# Editing a minibinder against a DPANN nuclease-domain protein

The target is a Phage-Barnase-EndoU-ColicinE5/D-RelE like nuclease 3 domain-containing protein from the DPANN group, possibly just one domain of it.

Target sequence: MGIIFEVIDKINRKIHLSMERWSHIRQHHPNVEYSEEVRETLLHPDKIIMDEREGVENCFKYFKHKNQKSRFLKVVVRFLNTNGFVLSAHFVRDIR

Starting minibinder, 64 residues: NKKKKKKRKKRLMRLFRQANALWMRIKALKQQDAAQGSGANAAEIERLMREWRQVAREMQKLLP

Backbone model:
């Protein structure tokens, strides 16, 4: 039951990142170096796009100082009832 | 500007609650059909999915 962080987004929705999901992100996407990058994307997204999967939203934020071509962090959030949790996060080149 | 932003947030939260209710009902009906090995709720599921998509489109207009 480990939680890395819990945030309230700009429209007052609660979203958390679990230790298990953070481990998954680190294992599959090691260039997501800091959980704070995920946290900042949830708090200050540049864009939010509704996913075709029910209850899923994709939050994007640009990270200017990443030494790589893919500088938008895409954070995938699933909402169950009124609470959300991070499913995954990885860097992409463009918002789509 | 602050009054508009507050109205947008309230509308978004209302739409979010609507989307969640639809999503939960869709999930429950799909689980029921899977447990029974049937398609008894197929028409209702399709109607709710269309409603969910409409709510999602409205949310997309208000999200950043």
């Amino acid at each position: 039951m480990g939680i890395i962080f819990e945030v309230i987004d700009k429209i007052n929705r609660k979203i958390h990142l679990s230790m298990e999901r953070w481990s998954h992100i680190r294992q599959h996407h090691p260039n997501v170096e800091y959980s704070e990058e995920v946290r900042e994307t949830l708090l200050h997204p540049d864009k939010i796009i509704m996913d075709e999967r029910e209850g899923v939203e994709n939050c994007f934020k640009y990270f200017k100082h990443k030494n790589q071509k893919s500088r938008f962090l895409k954070v995938v959030v699933r909402f169950l009832n009124t609470n959300g949790f991070v499913l995954s996060a990885h860097f992409v080149r463009d918002i789509r | 500007n602050k009054k508009k932003k507050k109205k947008r947030k309230k509308r978004l939260m209302r739409l979010f609650r609507q989307a969640n209710a639809l999503w939960m009902r869709i999930k429950a009906l799909k689980q029921q059909d899977a447990a029974q090995g049937s398609g008894a709720n197929a028409a209702e599921i399709e109607r709710l999915m269309r409603e969910w998509r409409q709510v999602a489109r409205e949310m997309q207009k208000l999200l950043p």

The target site spans strands and loops in three stretches: Lys10 to Arg13, Pro45 to Glu57, and Phe79 to Thr82. The binder meets it with two helices and a short tail. All structures and outcomes here are computed, with no experiment behind them.

Each design edits the running best, initially the starting binder. Edited residues belong to the binder, and the residues they touch belong to the target.

## 1. Position 23

We change tryptophan 23 to aspartate in the first helix, where the indole rests against target Glu54. This edit is predicted to hinder binding severely and is dropped. No reliable complex emerges, plausibly because a carboxylate next to Glu54 brings like charges together.

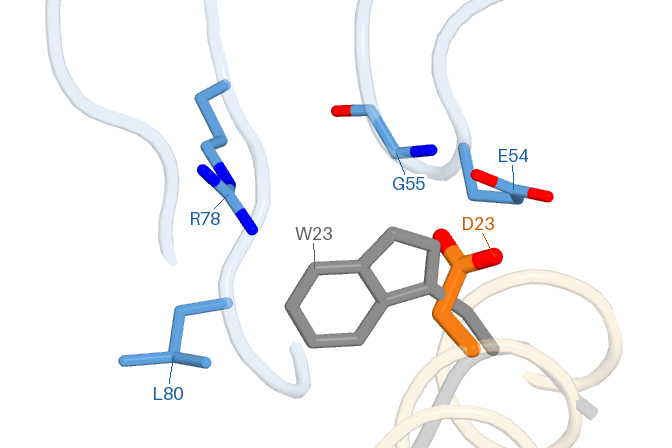
Tryptophan 23 to aspartate near target Glu54 and Gly55, with the old side chain gray, the new one orange and target residues blue. The close-ups each come from a single predicted structure, whose polar contacts are dashed; some don't hold up in repeat predictions, and the text doesn't count them.

## 2. Positions 9 and 12

Two first-helix edits come together: lysine 9 to leucine and leucine 12 to lysine. Both original residues touch target Ile11, and Lys9 also hydrogen-bonds to the backbone of Lys10.

The prediction is a far looser binder, so neither edit stays. Its placement is uncertain. Losing the hydrogen bond or putting a charge against Ile11 could each be responsible.

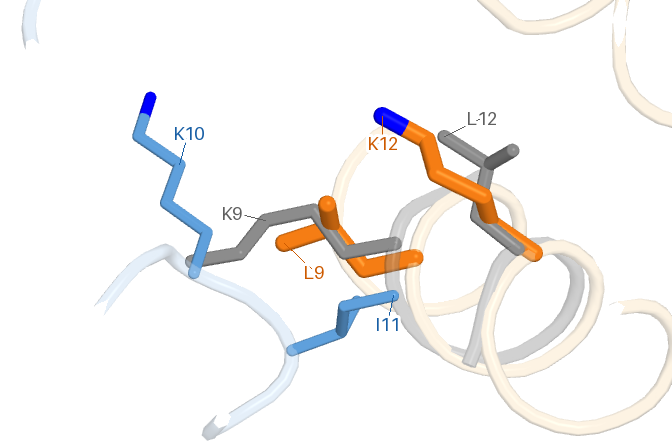
Lysine 9 to leucine and leucine 12 to lysine, beside target Lys10 and Ile11.

## 3. Position 20

Next comes asparagine 20 to aspartate. This first-helix amide lies against target Asn81 and hydrogen-bonds to its backbone.

The edit brings a predicted gain in affinity and is carried forward. Asp20 retains both interactions and also touches Thr82. A carboxylate is a strong hydrogen-bond acceptor, which probably suits the backbone NH groups of this loop.

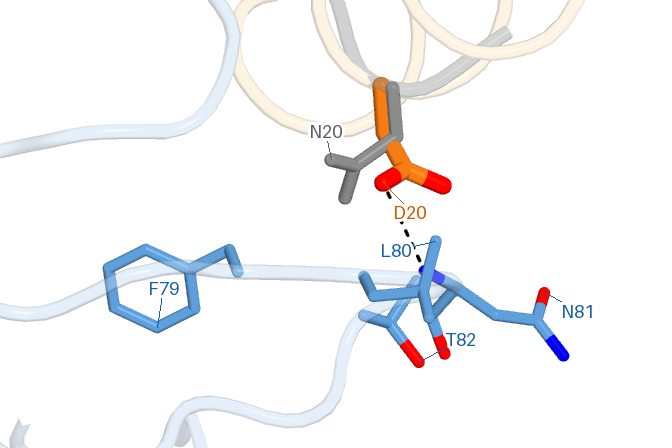
Asparagine 20 to aspartate, beside target Asn81 and Thr82.

## 4. Positions 6 and 26

This design pairs lysine 6 to glutamate with isoleucine 26 to leucine. Neither first-helix residue has a lasting contact with the target.

Its modelled hold is firmer than that of the running best, and both edits are kept. Glu6 makes no steady contact and Leu26 only grazes Glu54, so the contacts explain little. Leucine's greater preference for helices may help, but neither edit is tested alone.

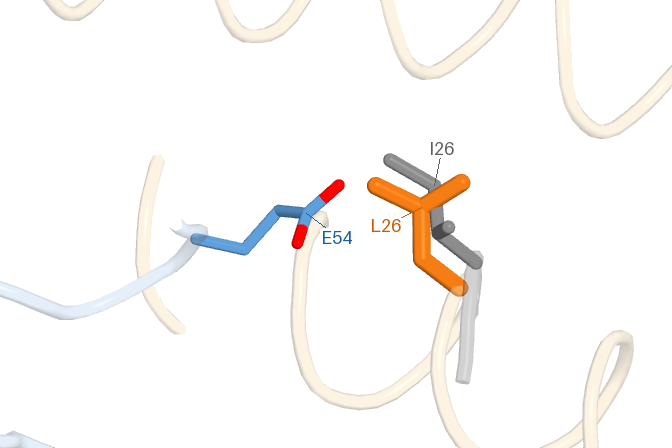
Isoleucine 26 to leucine, near target Glu54.

## 5. Position 60

Consider glutamine 60 to serine, in the second helix. The glutamine lies against target Met50 and hydrogen-bonds to the backbone of both Ile48 and Met50.

Predicted affinity is sharply lowered, and Gln60 stays. The model finds no dependable binding arrangement. Serine is probably too short to bridge those two backbone sites.

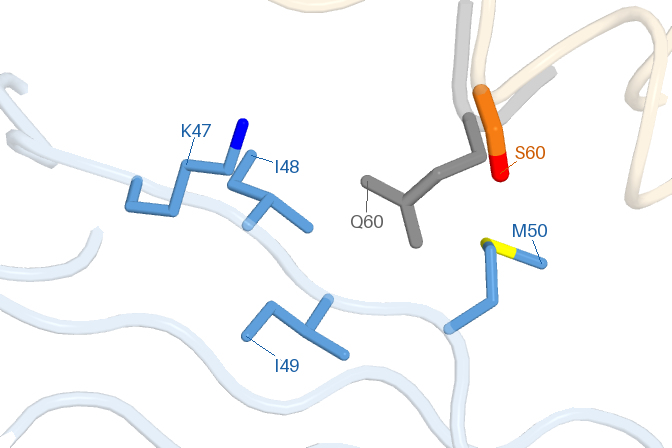
Glutamine 60 to serine, beside target Ile48 and Met50.

## 6. Positions 13 and 63

The edits are methionine 13 to phenylalanine and leucine 63 to valine. Met13, in the first helix, touches target Asn12, while Leu63, in the tail, sits against Ile48 and Met50.

The pair is computed to be strongly affinity-lowering and is discarded. With no trustworthy complex, we cannot tell whether the rigid ring crowds Asn12, the shorter valine leaves a gap, or both.

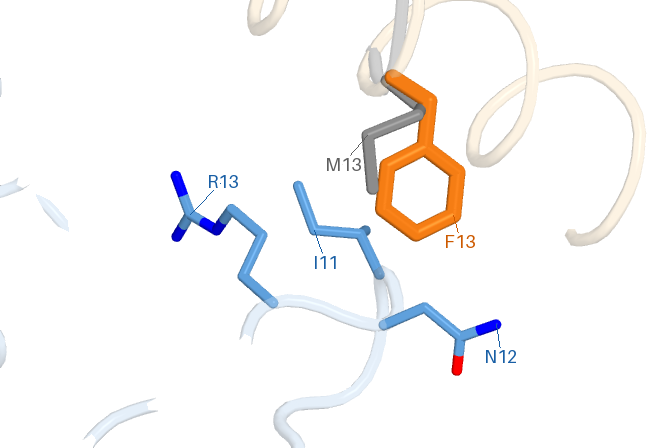
Methionine 13 to phenylalanine, near target Ile11, Asn12 and Arg13.

## 7. Position 16

We change phenylalanine 16 to leucine. This first-helix ring nestles among target Arg13, Phe79 and Thr82.

The edit is expected to hinder binding greatly, so Phe16 remains. The variant has no convincing position on the target. Hydrophobicity alone seems insufficient here: leucine lacks the broad, flat face that can lie against arginine and another aromatic ring.

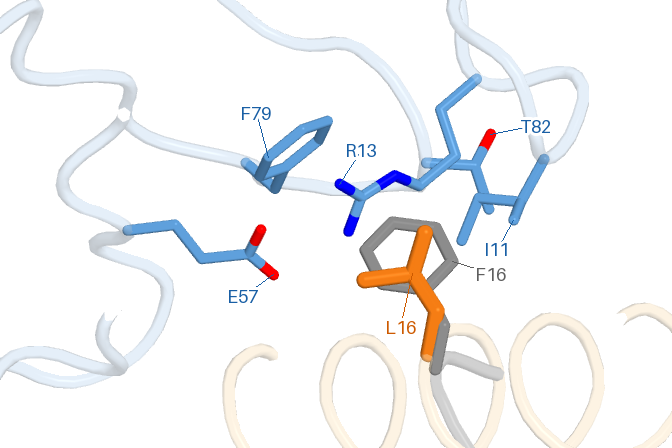
Phenylalanine 16 to leucine, among target Arg13, Phe79 and Thr82.

## 8. Position 52

In the second helix we try tryptophan 52 to tyrosine. The indole lies along target Glu52, Arg53 and Glu54.

The prediction is a tighter binder, which becomes the running best. Tyr52 still touches Glu54 and adds a hydrogen bond to the backbone of Gly55. That bond may outweigh the lost packing, which includes binder Trp23 against Phe79 and binder Met49 against Glu54.

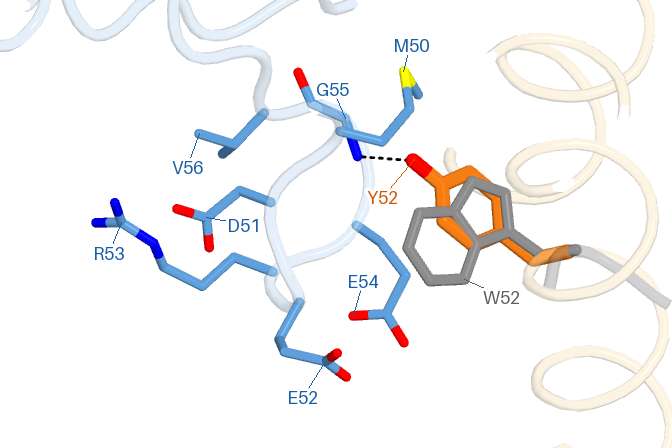
Tryptophan 52 to tyrosine, beside target Arg53, Glu54 and Gly55.

## 9. Position 20

Now we change aspartate 20 to asparagine. In the running best, Asp20 touches target Asn81 and Thr82 and hydrogen-bonds to the backbone of each.

The result is a predicted loss of affinity, and Asp20 is retained. Asparagine engages only Asn81, and binder Lys27 loses contact with Leu80. This mirrors design 3 and suggests that the loop prefers two acceptor oxygens to an amide.

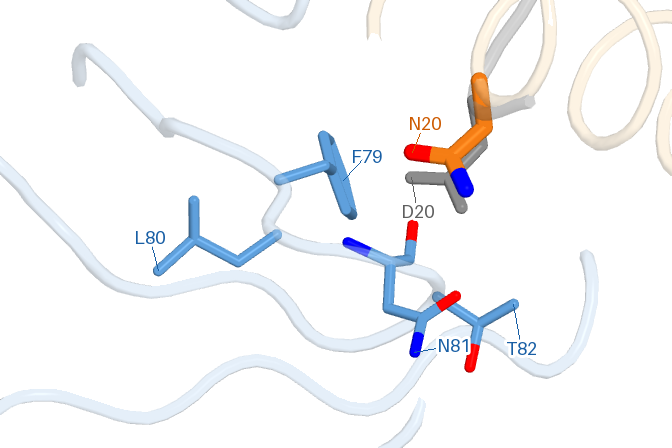
Aspartate 20 to asparagine, beside target Asn81 and Thr82.

## 10. Positions 16 and 59

This design combines phenylalanine 16 to alanine with methionine 59 to arginine. Phe16 contacts target Arg13, Phe79 and Thr82, and Met59, in the second helix, rests on Met50.

The modelled hold is far looser, with no reliable complex, and both edits are dropped. Given design 7, removing the ring could be explanation enough, so we learn little about Arg59.

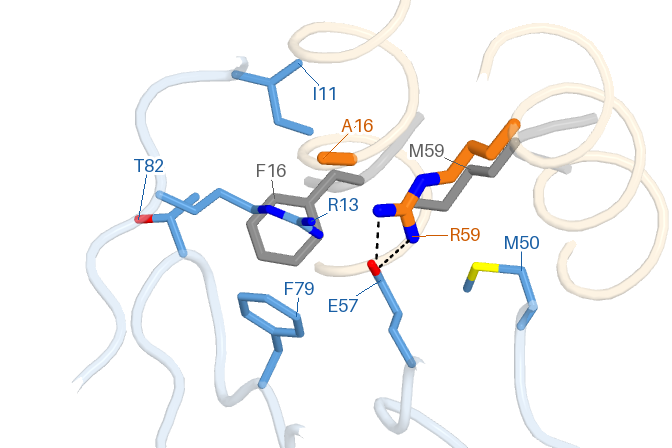
Phenylalanine 16 to alanine and methionine 59 to arginine, with target Arg13, Met50, Phe79 and Thr82.

## 11. Position 63

Consider leucine 63 to phenylalanine, where the tail covers target Ile48 and Met50.

Computed affinity falls steeply, and Leu63 stays. The model cannot place this variant with confidence. Both side chains are nonpolar, so shape is the likely issue, with the ring fitting this patch less well than leucine.

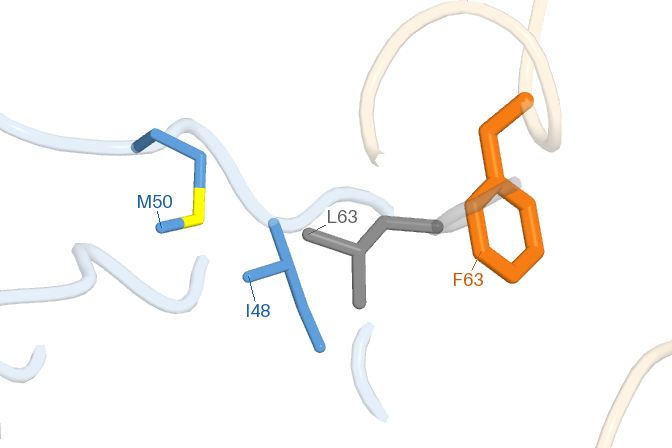
Leucine 63 to phenylalanine, beside target Ile48 and Met50.

## 12. Positions 23 and 49

The edits are tryptophan 23 to serine and methionine 49 to lysine. Trp23 now touches target Glu54 and Gly55 and hydrogen-bonds to the backbone of Phe79. Met49, in the second helix, only brushes Glu54.

The pair is predicted to be affinity-enhancing and is carried forward. Ser23 hydrogen-bonds to the backbone of Gly55, binder Met24 gains contact with Leu80, and Lys49 still just brushes Glu54. Serine may let the helix settle closer, or lysine may complement the acidic loop; we cannot separate their effects. Losing the indole is tolerable here, which points to charge as the problem in design 1.

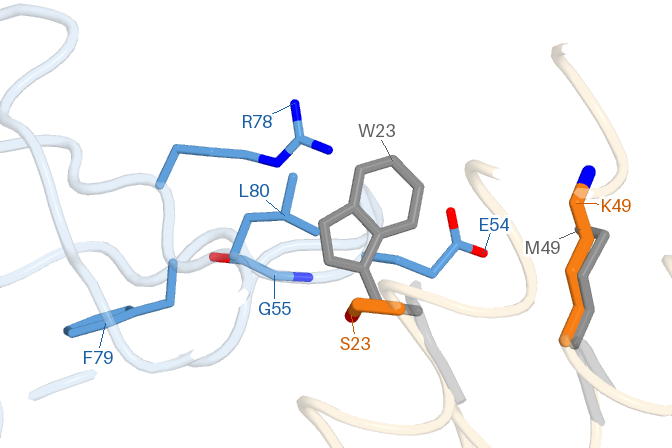
Tryptophan 23 to serine and methionine 49 to lysine, with target Glu54, Gly55 and Leu80.

## 13. Positions 30 and 52

We pair lysine 30 to glutamate with tyrosine 52 to histidine. Lys30, in the first helix, forms a salt bridge with target Glu54. Tyr52 touches the same glutamate and bonds to the backbone of Gly55.

Together the edits are predicted to hinder binding badly, and neither is kept. No credible complex forms. Glu30 may repel Glu54, and histidine may fall short of Gly55.

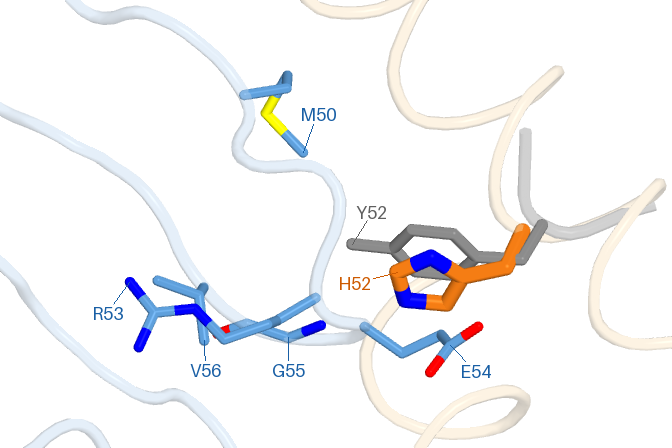
Tyrosine 52 to histidine, near target Glu54 and Gly55.

## 14. Positions 20 and 60

Here aspartate 20 to asparagine accompanies glutamine 60 to asparagine. Asp20 bonds to the target backbone at Asn81 and Thr82, and Gln60 does so at Ile48 and Met50.

The binder is expected to be far looser and is set aside. Asn20 bonds to Asn81 but loses Thr82. Asn60 touches Ile49 and Met50 but loses the Ile48 bond. Elsewhere, binder Lys9 and Leu12 leave Ile11 and binder Phe16 trades Phe79 for Ile11, while Tyr52 and Leu63 gain contacts with target Arg53 and Lys47. The drop exceeds that in design 9, suggesting that the shorter amide at 60 adds to the cost.

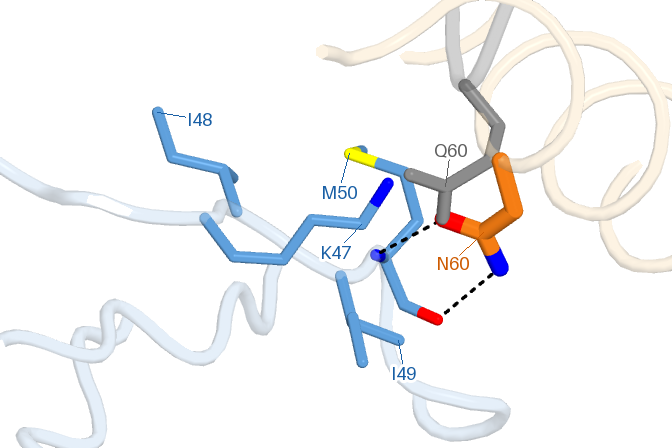
Glutamine 60 to asparagine, beside target Ile48, Ile49 and Met50.

## 15. Positions 52 and 63

The edits are tyrosine 52 to alanine and leucine 63 to glutamate. Tyr52 engages target Glu54 and Gly55, and Leu63 covers Ile48 and Met50.

A large affinity loss is predicted, and the running best stands. The model gives no dependable arrangement. Removing the tyrosine's contacts or placing a charge on a nonpolar patch might each account for this.

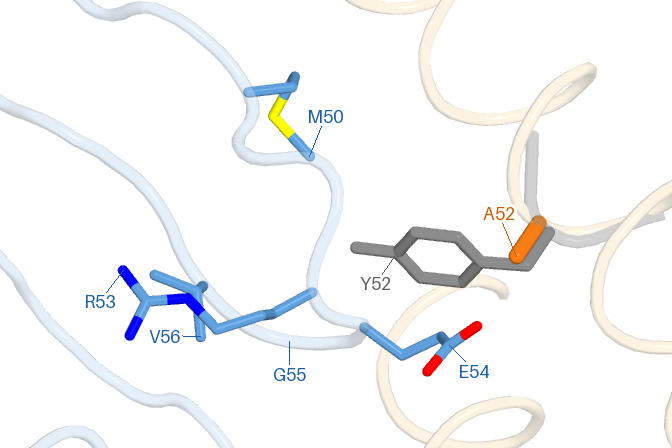
Tyrosine 52 to alanine, near target Glu54 and Gly55.

## 16. Position 23

We change serine 23 to tyrosine, replacing a small side chain that hydrogen-bonds to the backbone of target Gly55.

The modelled hold is about as firm as before, and Ser23 stays. Tyr23 touches Glu54, Gly55, Arg78 and Leu80 and hydrogen-bonds to Arg78, while binder Met13 gains contact with Asn12. However, the Gly55 bond goes, as do binder Met24's contact with Leu80 and binder Lys30's salt bridge to Glu54. Gains and losses appear to cancel.

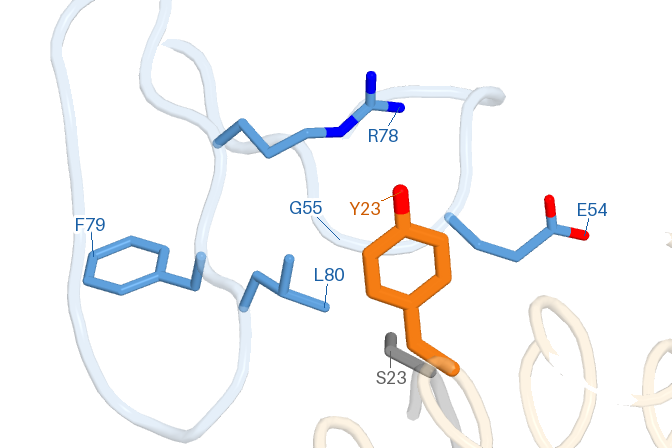
Serine 23 to tyrosine, among target Glu54, Gly55, Arg78 and Leu80.

## 17. Position 12

Consider leucine 12 to methionine, where the first helix leans on target Ile11.

Predicted affinity is greatly lowered, so Leu12 remains. Met12 finds no lasting contact, the binder shifts, and binder Met24 leaves Leu80. The branched leucine may seat the helix in a way that flexible methionine cannot.

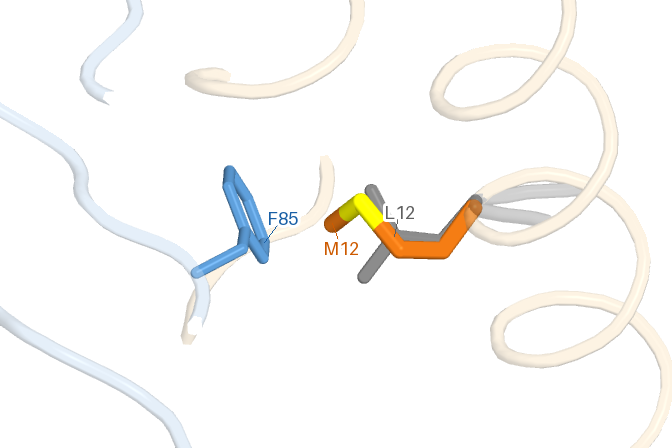
Leucine 12 to methionine, shown with target Phe85.

## 18. Position 60

We try glutamine 60 to arginine, at the side chain bridging the backbone of target Ile48 and Met50.

The edit is computed to be strongly affinity-lowering and is dropped. Arg60 only grazes Met50, both hydrogen bonds vanish, and binder Leu63 also loses Met50. Arginine's side chain can donate hydrogen bonds but not accept them, so it probably cannot mimic the amide.

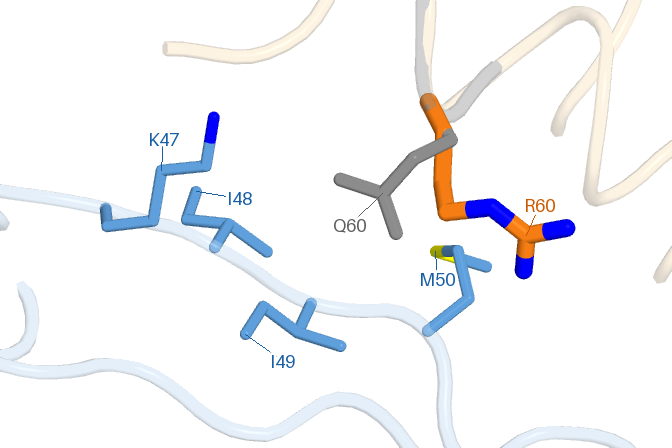
Glutamine 60 to arginine, beside target Ile48 and Met50.

## 19. Positions 60 and 64

This design combines glutamine 60 to isoleucine with proline 64 to glutamine. Gln60 bonds to target Ile48 and Met50, and the terminal Pro64 rests on Ile48 and shares a backbone-to-backbone hydrogen bond with it.

The pair is predicted to hinder binding severely and is not kept. The binder sits differently, with Ile60 against Ile11, Ile48 and Met50, and Gln64 touching Lys47 and Ile48 and bonding to the latter's backbone. The new packing apparently cannot replace Gln60's hydrogen bonds, though losing the proline may also contribute.

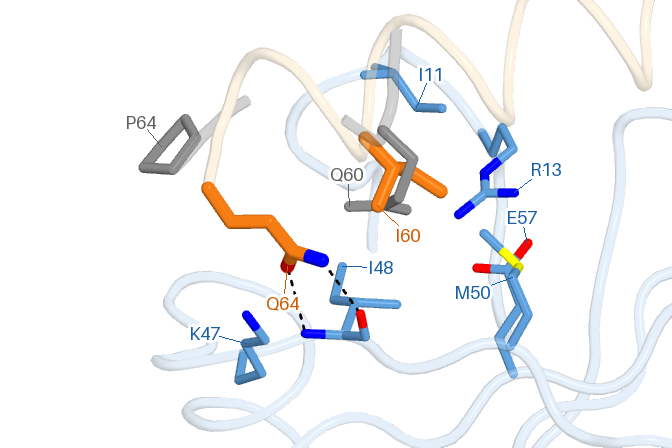
Glutamine 60 to isoleucine and proline 64 to glutamine, with target Ile11, Lys47, Ile48 and Met50.

## What this target wants

Design 12 is the best overall, with a confidently modelled interface and much stronger predicted binding than the start. It carries Glu6, Asp20, Ser23, Leu26, Lys49 and Tyr52.

Final sequence: NKKKKEKRKKRLMRLFRQADALSMRLKALKQQDAAQGSGANAAEIERLKREYRQVAREMQKLLP

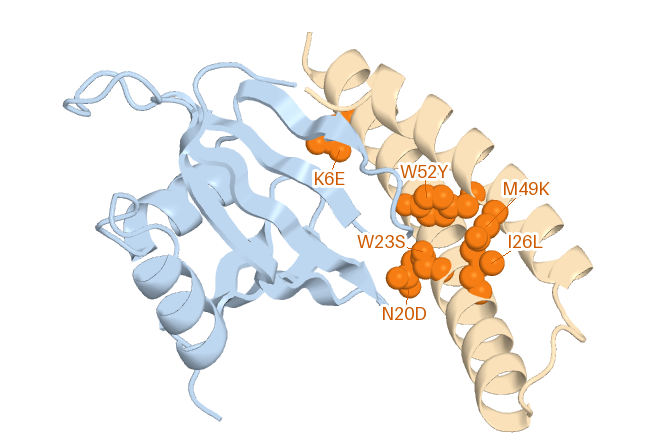
The final complex, with the target pale blue, the binder pale orange and the side chains that differ from the start as orange spheres.

The predictions favor side chains matched to the target's exposed backbone: binder Asp20 at Asn81 and Thr82, binder Tyr52 at Gly55, and binder Gln60 at Ile48 and Met50. They also favor nonpolar side chains of particular shapes: Leu12 on target Ile11, Phe16 among target Arg13, Phe79 and Thr82, and Leu63 on target Ile48 and Met50. Binder Lys30, Met59 and Pro64 support the interface, though none is edited alone.

Position 23 is more forgiving, with serine and tyrosine faring alike. The predictions argue against acidic side chains facing target Glu54, against replacing Gln60, and against assuming that one hydrophobic residue can stand in for another at binder positions 12, 16 and 63.